The target is a succinylglutamate desuccinylase/aspartoacylase family protein from an unclassified Cetobacterium, possibly just one domain of it.

Target sequence: MGNEWNRIRAEKGGYVENKVQIMDKVKKGDILFVQYDAFGKKIKEYITDNDGVVASIKDYPYSEPGDSLGRVIYTNNK

Starting nanobody, numbered sequentially along the chain: QVQLQESGGGLVQAGGSLRLSCAASGTTISTYNNGWYRQAPGKEREFVAAIIVDGSTFYADSVKGRFTISRDNAKNTVYLQMNSLKPEDTAVYYCAVKDAGYRGRGGPLYWGQGTQVTVSS

The predicted pose of the binder on its target:
Amino acid sequence: MGNEWNRIRAEKGGYVENKVQIMDKVKKGDILFVQYDAFGKKIKEYITDNDGVVASIKDYPYSEPGDSLGRVIYTNNK
Amino acid sequence: QVQLQESGGGLVQAGGSLRLSCAASGTTISTYNNGWYRQAPGKEREFVAAIIVDGSTFYADSVKGRFTISRDNAKNTVYLQMNSLKPEDTAVYYCAVKDAGYRGRGGPLYWGQGTQVTVSS
């Protein structure tokens, strides 16, 4: 089946700012997305847990909890 | 200006092979991250494979073991060798190039015009 742990899902609703683009190389701990509430307050940072490459990013800036924000393919994804 | 021209698509029977090429001009591909995406009718464009500046390769699970991305720096060309093709591989395949020289991120992303691959059962 699909590799669910390399897909980053929104934990909260709100505006999402992408800090990466598709085909960027990322390292463990890099910030991928920052999420804001309706008042513009930062409420969540989403990081990659492993080195990899950004495979996809959501194509509009608002998300609901559970929405896929993007997918990172990890270097040891065998 | 960076330009990308895909070729090598076509109609092929299930189990067959195709080799896609992406010839680049206006840049040297060895300084870029290179990739292939595909889009079937009514579906979102999806990641297929990438080869990054350091030579590391990445594949979507659905193509791993069947597809191989490579590049030829002398010809300034990226390849996607597609073996054991299945009807679900039918899509327009797009070459993508990301400028790796901008601190590894935030650089421009360039797309080719796409090449159709059709796999018949």
């Amino acid at each position: 089946m699909g590799n669910e742990w390399n897909r980053i899902r929104a934990e909260k609703g709100g505006y999402v700012e992408n800090k990466v683009q598709i085909m960027d190389k990322v390292k463990k701990g890099d910030i991928l997305f920052v999420q804001y509430d309706a008042f513009g307050k930062k409420i969540k940072e989403y990081i990659t847990d492993n080195d990899g490459v950004v495979a996809s990013i959501k194509d509009y800036p608002y998300s609901e909890p559970g929405d896929s924000l993007g997918r990172v393919i990890y270097t040891n994804n065998k | 200006q960076v330009q990308l021209q895909e070729s090598g698509g076509g109609l092929v029977q299930a189990g067959g092979s195709l080799r896609l090429s992406c010839a680049a001009s206006g840049t040297t591909i060895s300084t870029y991250n290179n990739g292939w995406y595909r889009q079937a009718p009514g579906k979102e464009r999806e990641f297929v494979a990438a080869i990054i500046v350091d030579g590391s390769t990445f594949y979507a699970d659905s193509v791993k073991g069947r597809f191989t991305i490579s590049r030829d720096n002398a010809k300034n060309t990226v390849y996607l060798q597609m073996n054991s093709l299945k009807p679900e591989d039918t899509a327009v395949y797009y070459c993508a190039v990301k400028d790796a020289g901008y601190r590894g991120r935030g650089g421009p992303l360039y797309w080719g015009q796409g090449t159709q691959v059709t796999v018949s059962s």

Every structure and every verdict on binding here comes from computation rather than measurement.

We begin in the binder's CDR3 with K98→W, which is expected to hurt badly. The lysine forms a salt bridge with the target's D24, hydrogen-bonds to Q21, and lies against Q21 and M23. With tryptophan, no reliable pose emerges. The likely trouble is that a bulky, neutral ring cannot replace a slender chain with a charged tip.

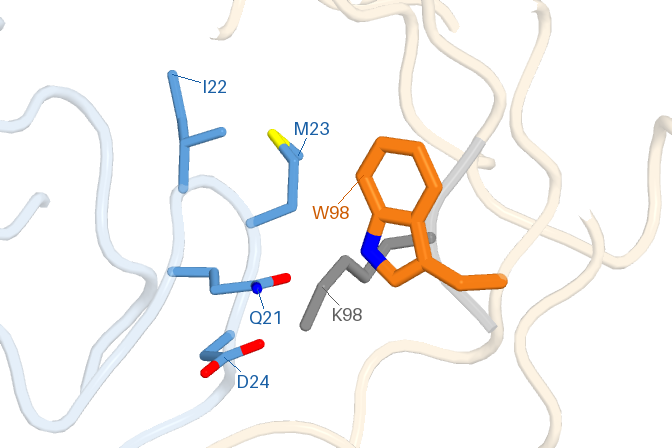
K98→W near target Q21, I22, M23 and D24, with the old side chain gray, the new one orange and the target blue. The close-ups each come from a single predicted structure, whose polar contacts are dashed; only those that persist from model to model count as bonds in the text.

G35→N, in CDR1, gives a poorer predicted binder. The glycine only grazes the target's M23. With asparagine, the nanobody docks differently, and the new side chain brushes target E64 instead. Perhaps the original arrangement has no room for it.

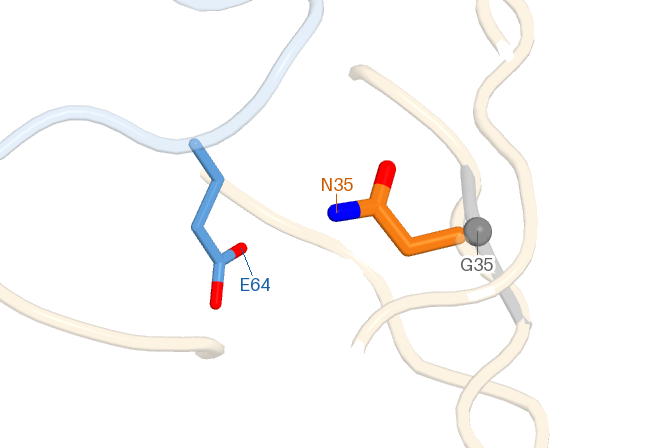
G35→N near target E64, with the old binder laid onto the new pose.

At the same position, G35→S is predicted to be harmful. Serine rests against target M23 more fully than glycine does, so added contact is no guarantee of improvement. A polar hydroxyl may be an awkward neighbor for methionine, or the space may be better left open.

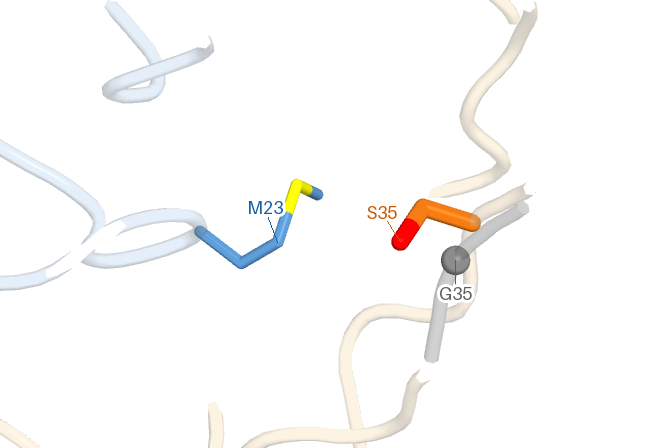
G35→S beside target M23.

Our next mutant, N33→Y in CDR1, is a far poorer predicted binder. Asparagine hydrogen-bonds to the backbone of target M23, whereas tyrosine leaves us without a credible pose. Presumably the long ring cannot put a bonding group where the short amide does.

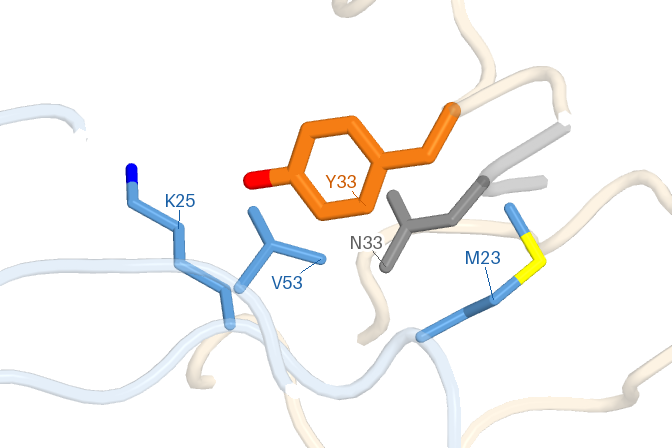
N33→Y with target M23, K25 and V53.

In CDR2, F58→L is predicted to be harmless. Phenylalanine covers the target's G52, V53, I73, Y74 and T75. Leucine gives up G52 and Y74 but reaches N3, while binder Y59 forms backbone hydrogen bonds with N3 and binder K64 meets target M1. These gains may offset the smaller footprint. With no net advantage, we keep phenylalanine.

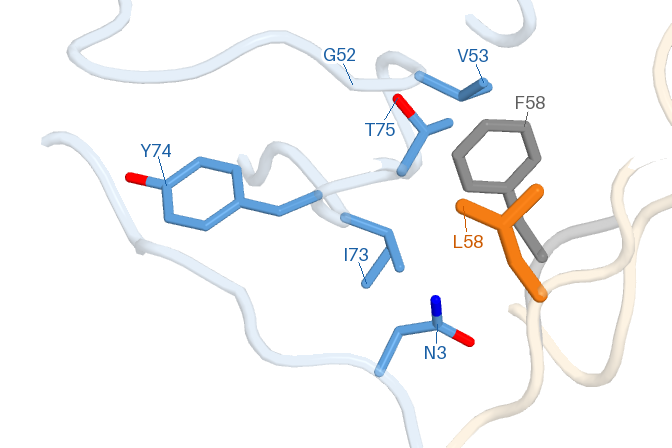
F58→L among target N3, G52, V53, I73, Y74 and T75.

Back in CDR1, N34→S is expected to help. Both residues make only glancing contact with target M23, so the contacts do not explain the gain. We carry S34 forward in the running best.

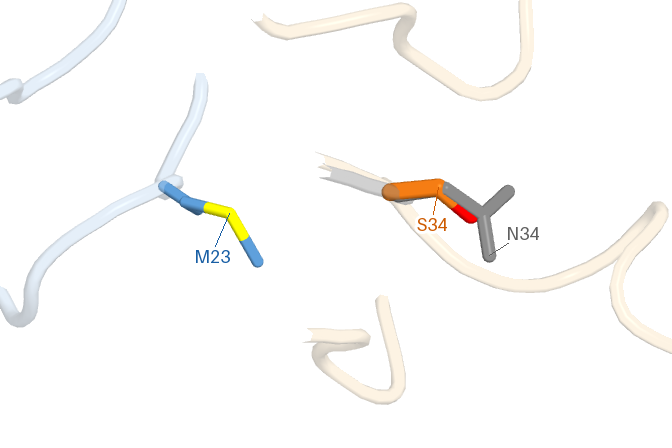
N34→S near target M23.

I52→L, in CDR2, makes a better predicted binder than the running best. Both side chains lie against the target's K25, whose long hydrocarbon stem suits a nonpolar partner. Leucine's shape may fit a little differently, though the contacts show no distinction. L52 joins S34 in the running best.

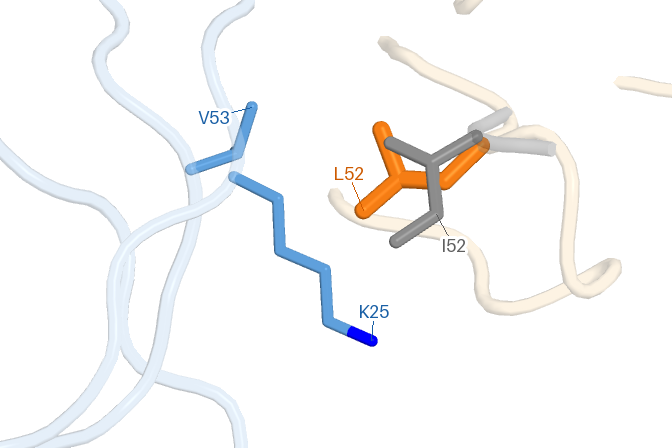
I52→L with target K25 and V53.

Now take Y102→R in CDR3, a mutation predicted to be helpful. Tyrosine has no lasting contact with the target, and arginine just skims D24. More happens around it: binder A96 settles against target M23 and binder R103 against V20 and D24, while binder K98 loses its hydrogen bond to Q21. The benefit may come from a rearranged loop, or from extra positive charge near an acidic residue. We add R102 to the running best.

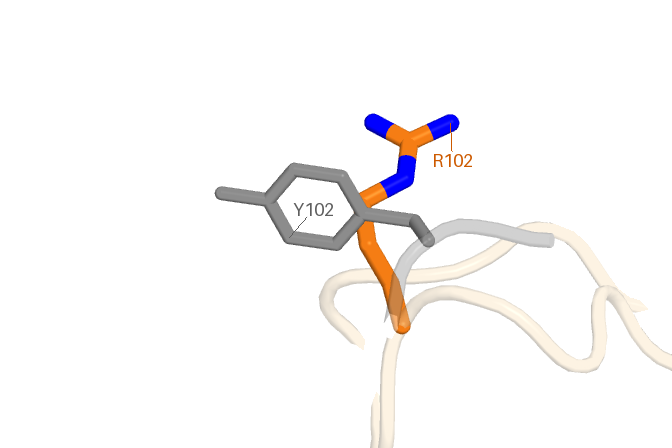
Y102→R, with the old binder laid onto the new pose and no target residue near enough to draw.

N33→G is expected to hurt severely. Glycine cannot make the side-chain hydrogen bond to the backbone of target M23, and the pose shifts. The binder's framework residue Y37 leaves I22 and M23, and its A96 leaves M23 too. New contacts, including a hydrogen bond from binder Y32 to target D24, do not compensate. This suggests that the asparagine helps hold the interface in register.

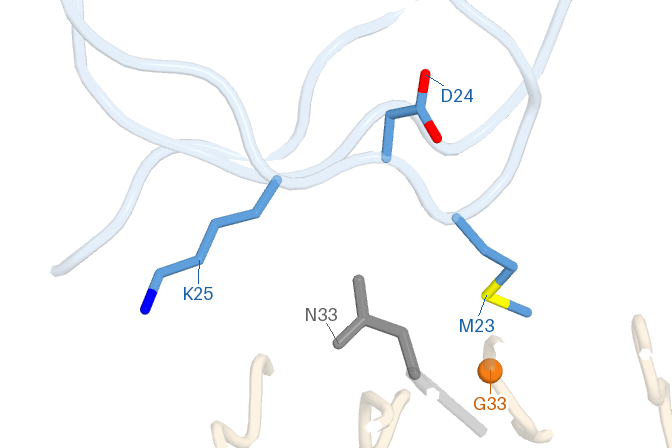
N33→G beside target M23, D24 and K25.

With L52→P we get a mutation predicted to be harmless. Proline still rests on target K25, while binder F58 and Y59 pick up target N3, and binder K64 picks up M1. A compact nonpolar ring apparently serves here too, but the running best keeps leucine.

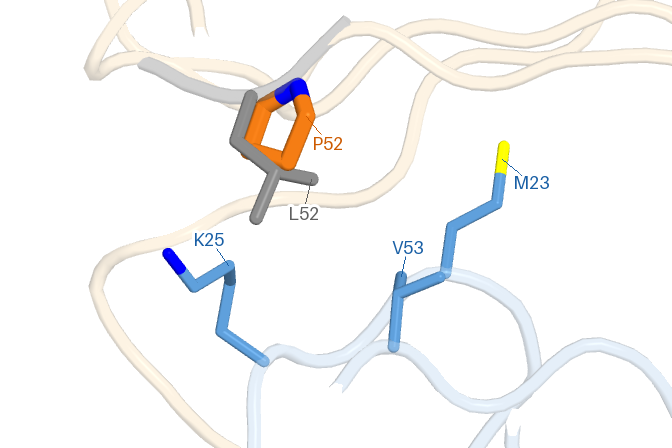
L52→P with target M23, K25 and V53.

Also in CDR2, D54→L is predicted to be very harmful. Aspartate forms a salt bridge with target K25, and leucine finds no stable partner. CDR3 changes as well: binder R105 replaces R103 against V20 and D24, and A96 loses M23. The simplest reading is that the tip of K25 needs an opposite charge, which leucine cannot supply.

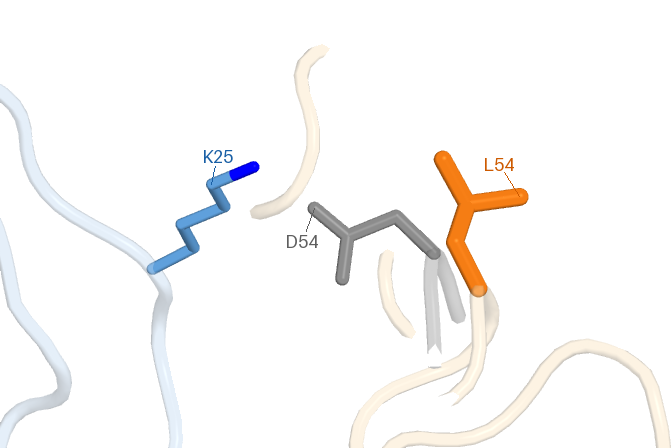
D54→L near target K25.

L109→I, in CDR3, is expected to neither help nor hurt. Either side chain sits against the target's Q21 and I22, suggesting that the exact branching matters little. Binder R103 loses its packing against D24 at no evident cost. Leucine stays.

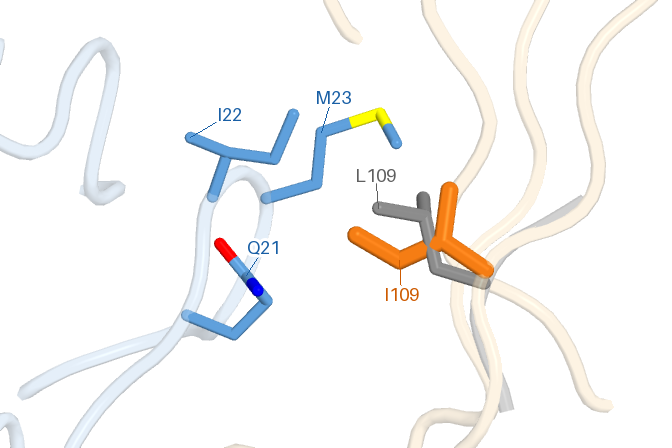
L109→I beside target Q21, I22 and M23.

The mutant N33→S is a poorer predicted binder. Serine is polar but probably too short: it hardly reaches target M23, and the hydrogen bond to that backbone disappears. Binder G104 gains a backbone hydrogen bond with target K25, but A96 and R103 lose M23 and V20, respectively. Like tyrosine and glycine, serine seems unable to do the amide's job.

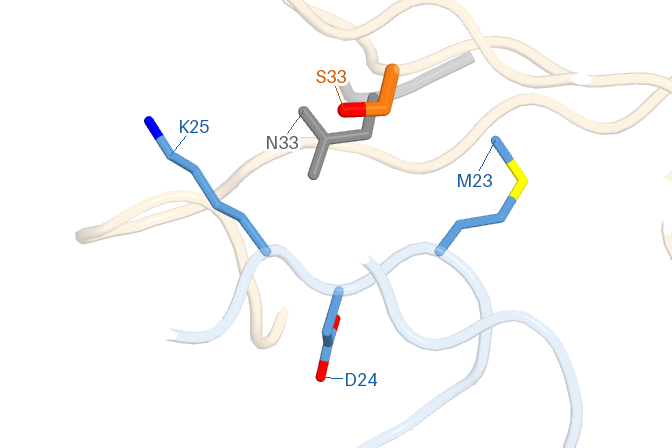
N33→S beside target M23, D24 and K25.

F58→M is expected to hurt. Methionine keeps the target's V53, I73 and T75 but lets go of G52 and Y74, while binder L52 gains V53. Leucine shed the same partners without a penalty, but that mutant, made on an earlier design, also engaged the target's N-terminus. The absence of that compensation may explain the difference.

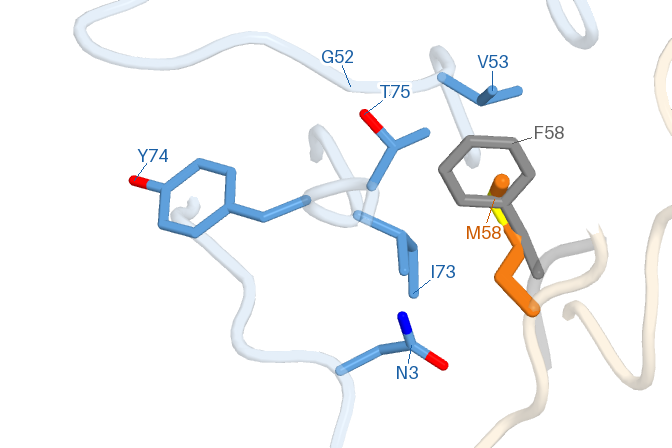
F58→M among target N3, G52, V53, I73, Y74 and T75.

L109→M is predicted to be harmless. Methionine lies against target Q21 and I22 just as leucine does, so this spot seems content with various medium-sized hydrophobic side chains. The running best is unchanged.

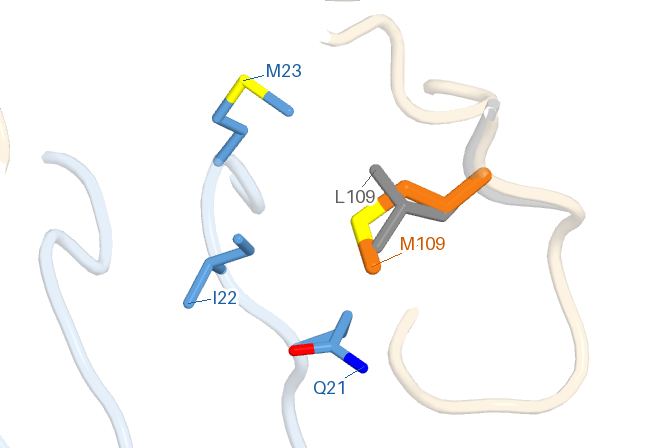
L109→M beside target Q21, I22 and M23.

G35→V yields a much poorer predicted binder. Valine presses on target M23, which glycine only brushes, and the pose moves. Binder N33 loses its hydrogen bond to the M23 backbone, and binder F58 comes away from G52 and V53. Since polar and nonpolar replacements both fare worse than glycine, lack of room is the likeliest common cause.

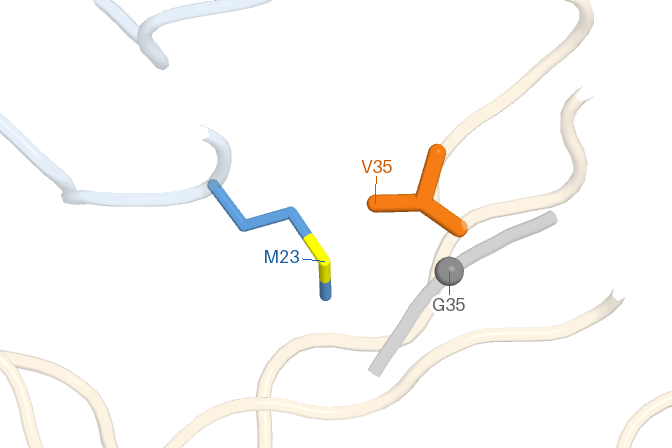
G35→V beside target M23.

Our best design overall therefore carries N34→S + I52→L + Y102→R. It is a far better predicted binder than the start, and its interface is modelled with confidence.

Final sequence: QVQLQESGGGLVQAGGSLRLSCAASGTTISTYNSGWYRQAPGKEREFVAAILVDGSTFYADSVKGRFTISRDNAKNTVYLQMNSLKPEDTAVYYCAVKDAGRRGRGGPLYWGQGTQVTVSS

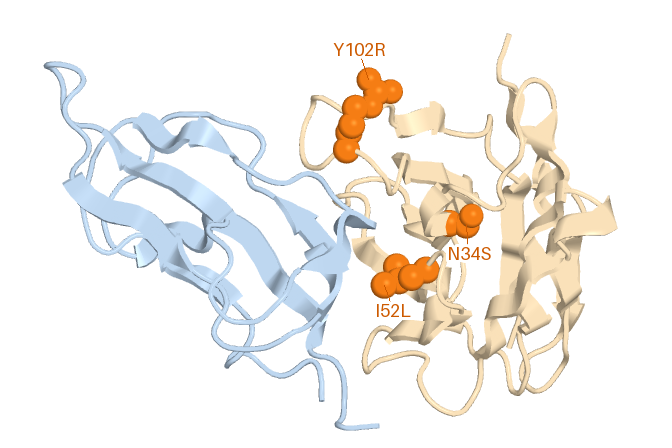
The whole final complex, with the target pale blue, the binder pale orange and the side chains that differ from the start as orange spheres.

So what does this target want? The predictions favor a binder built around the target's stretch from V20 to K25. On the binder, that means an asparagine at 33 to hydrogen-bond to the M23 backbone, and glycine at 35 to leave room. It means matched charges: K98 for target D24, D54 for target K25 and, in the final model, R103 for target D30. Serine at 34 and arginine at 102 are also favored, though neither makes much direct contact.

Around these, the predictions favor nonpolar cover. Binder position 52 takes leucine or proline against K25, and 109 takes leucine, isoleucine or methionine against Q21 and I22. At 58, phenylalanine spans the patch around V53 and I73, with leucine a comparable option. The binder's framework residues Y37, F47 and W111, never varied here, together cover the target's I22, M23, A55 and I73. The changes to avoid are replacing N33, adding a side chain at 35, putting methionine at 58, and trading the charge at 54 or 98 for a hydrophobic group.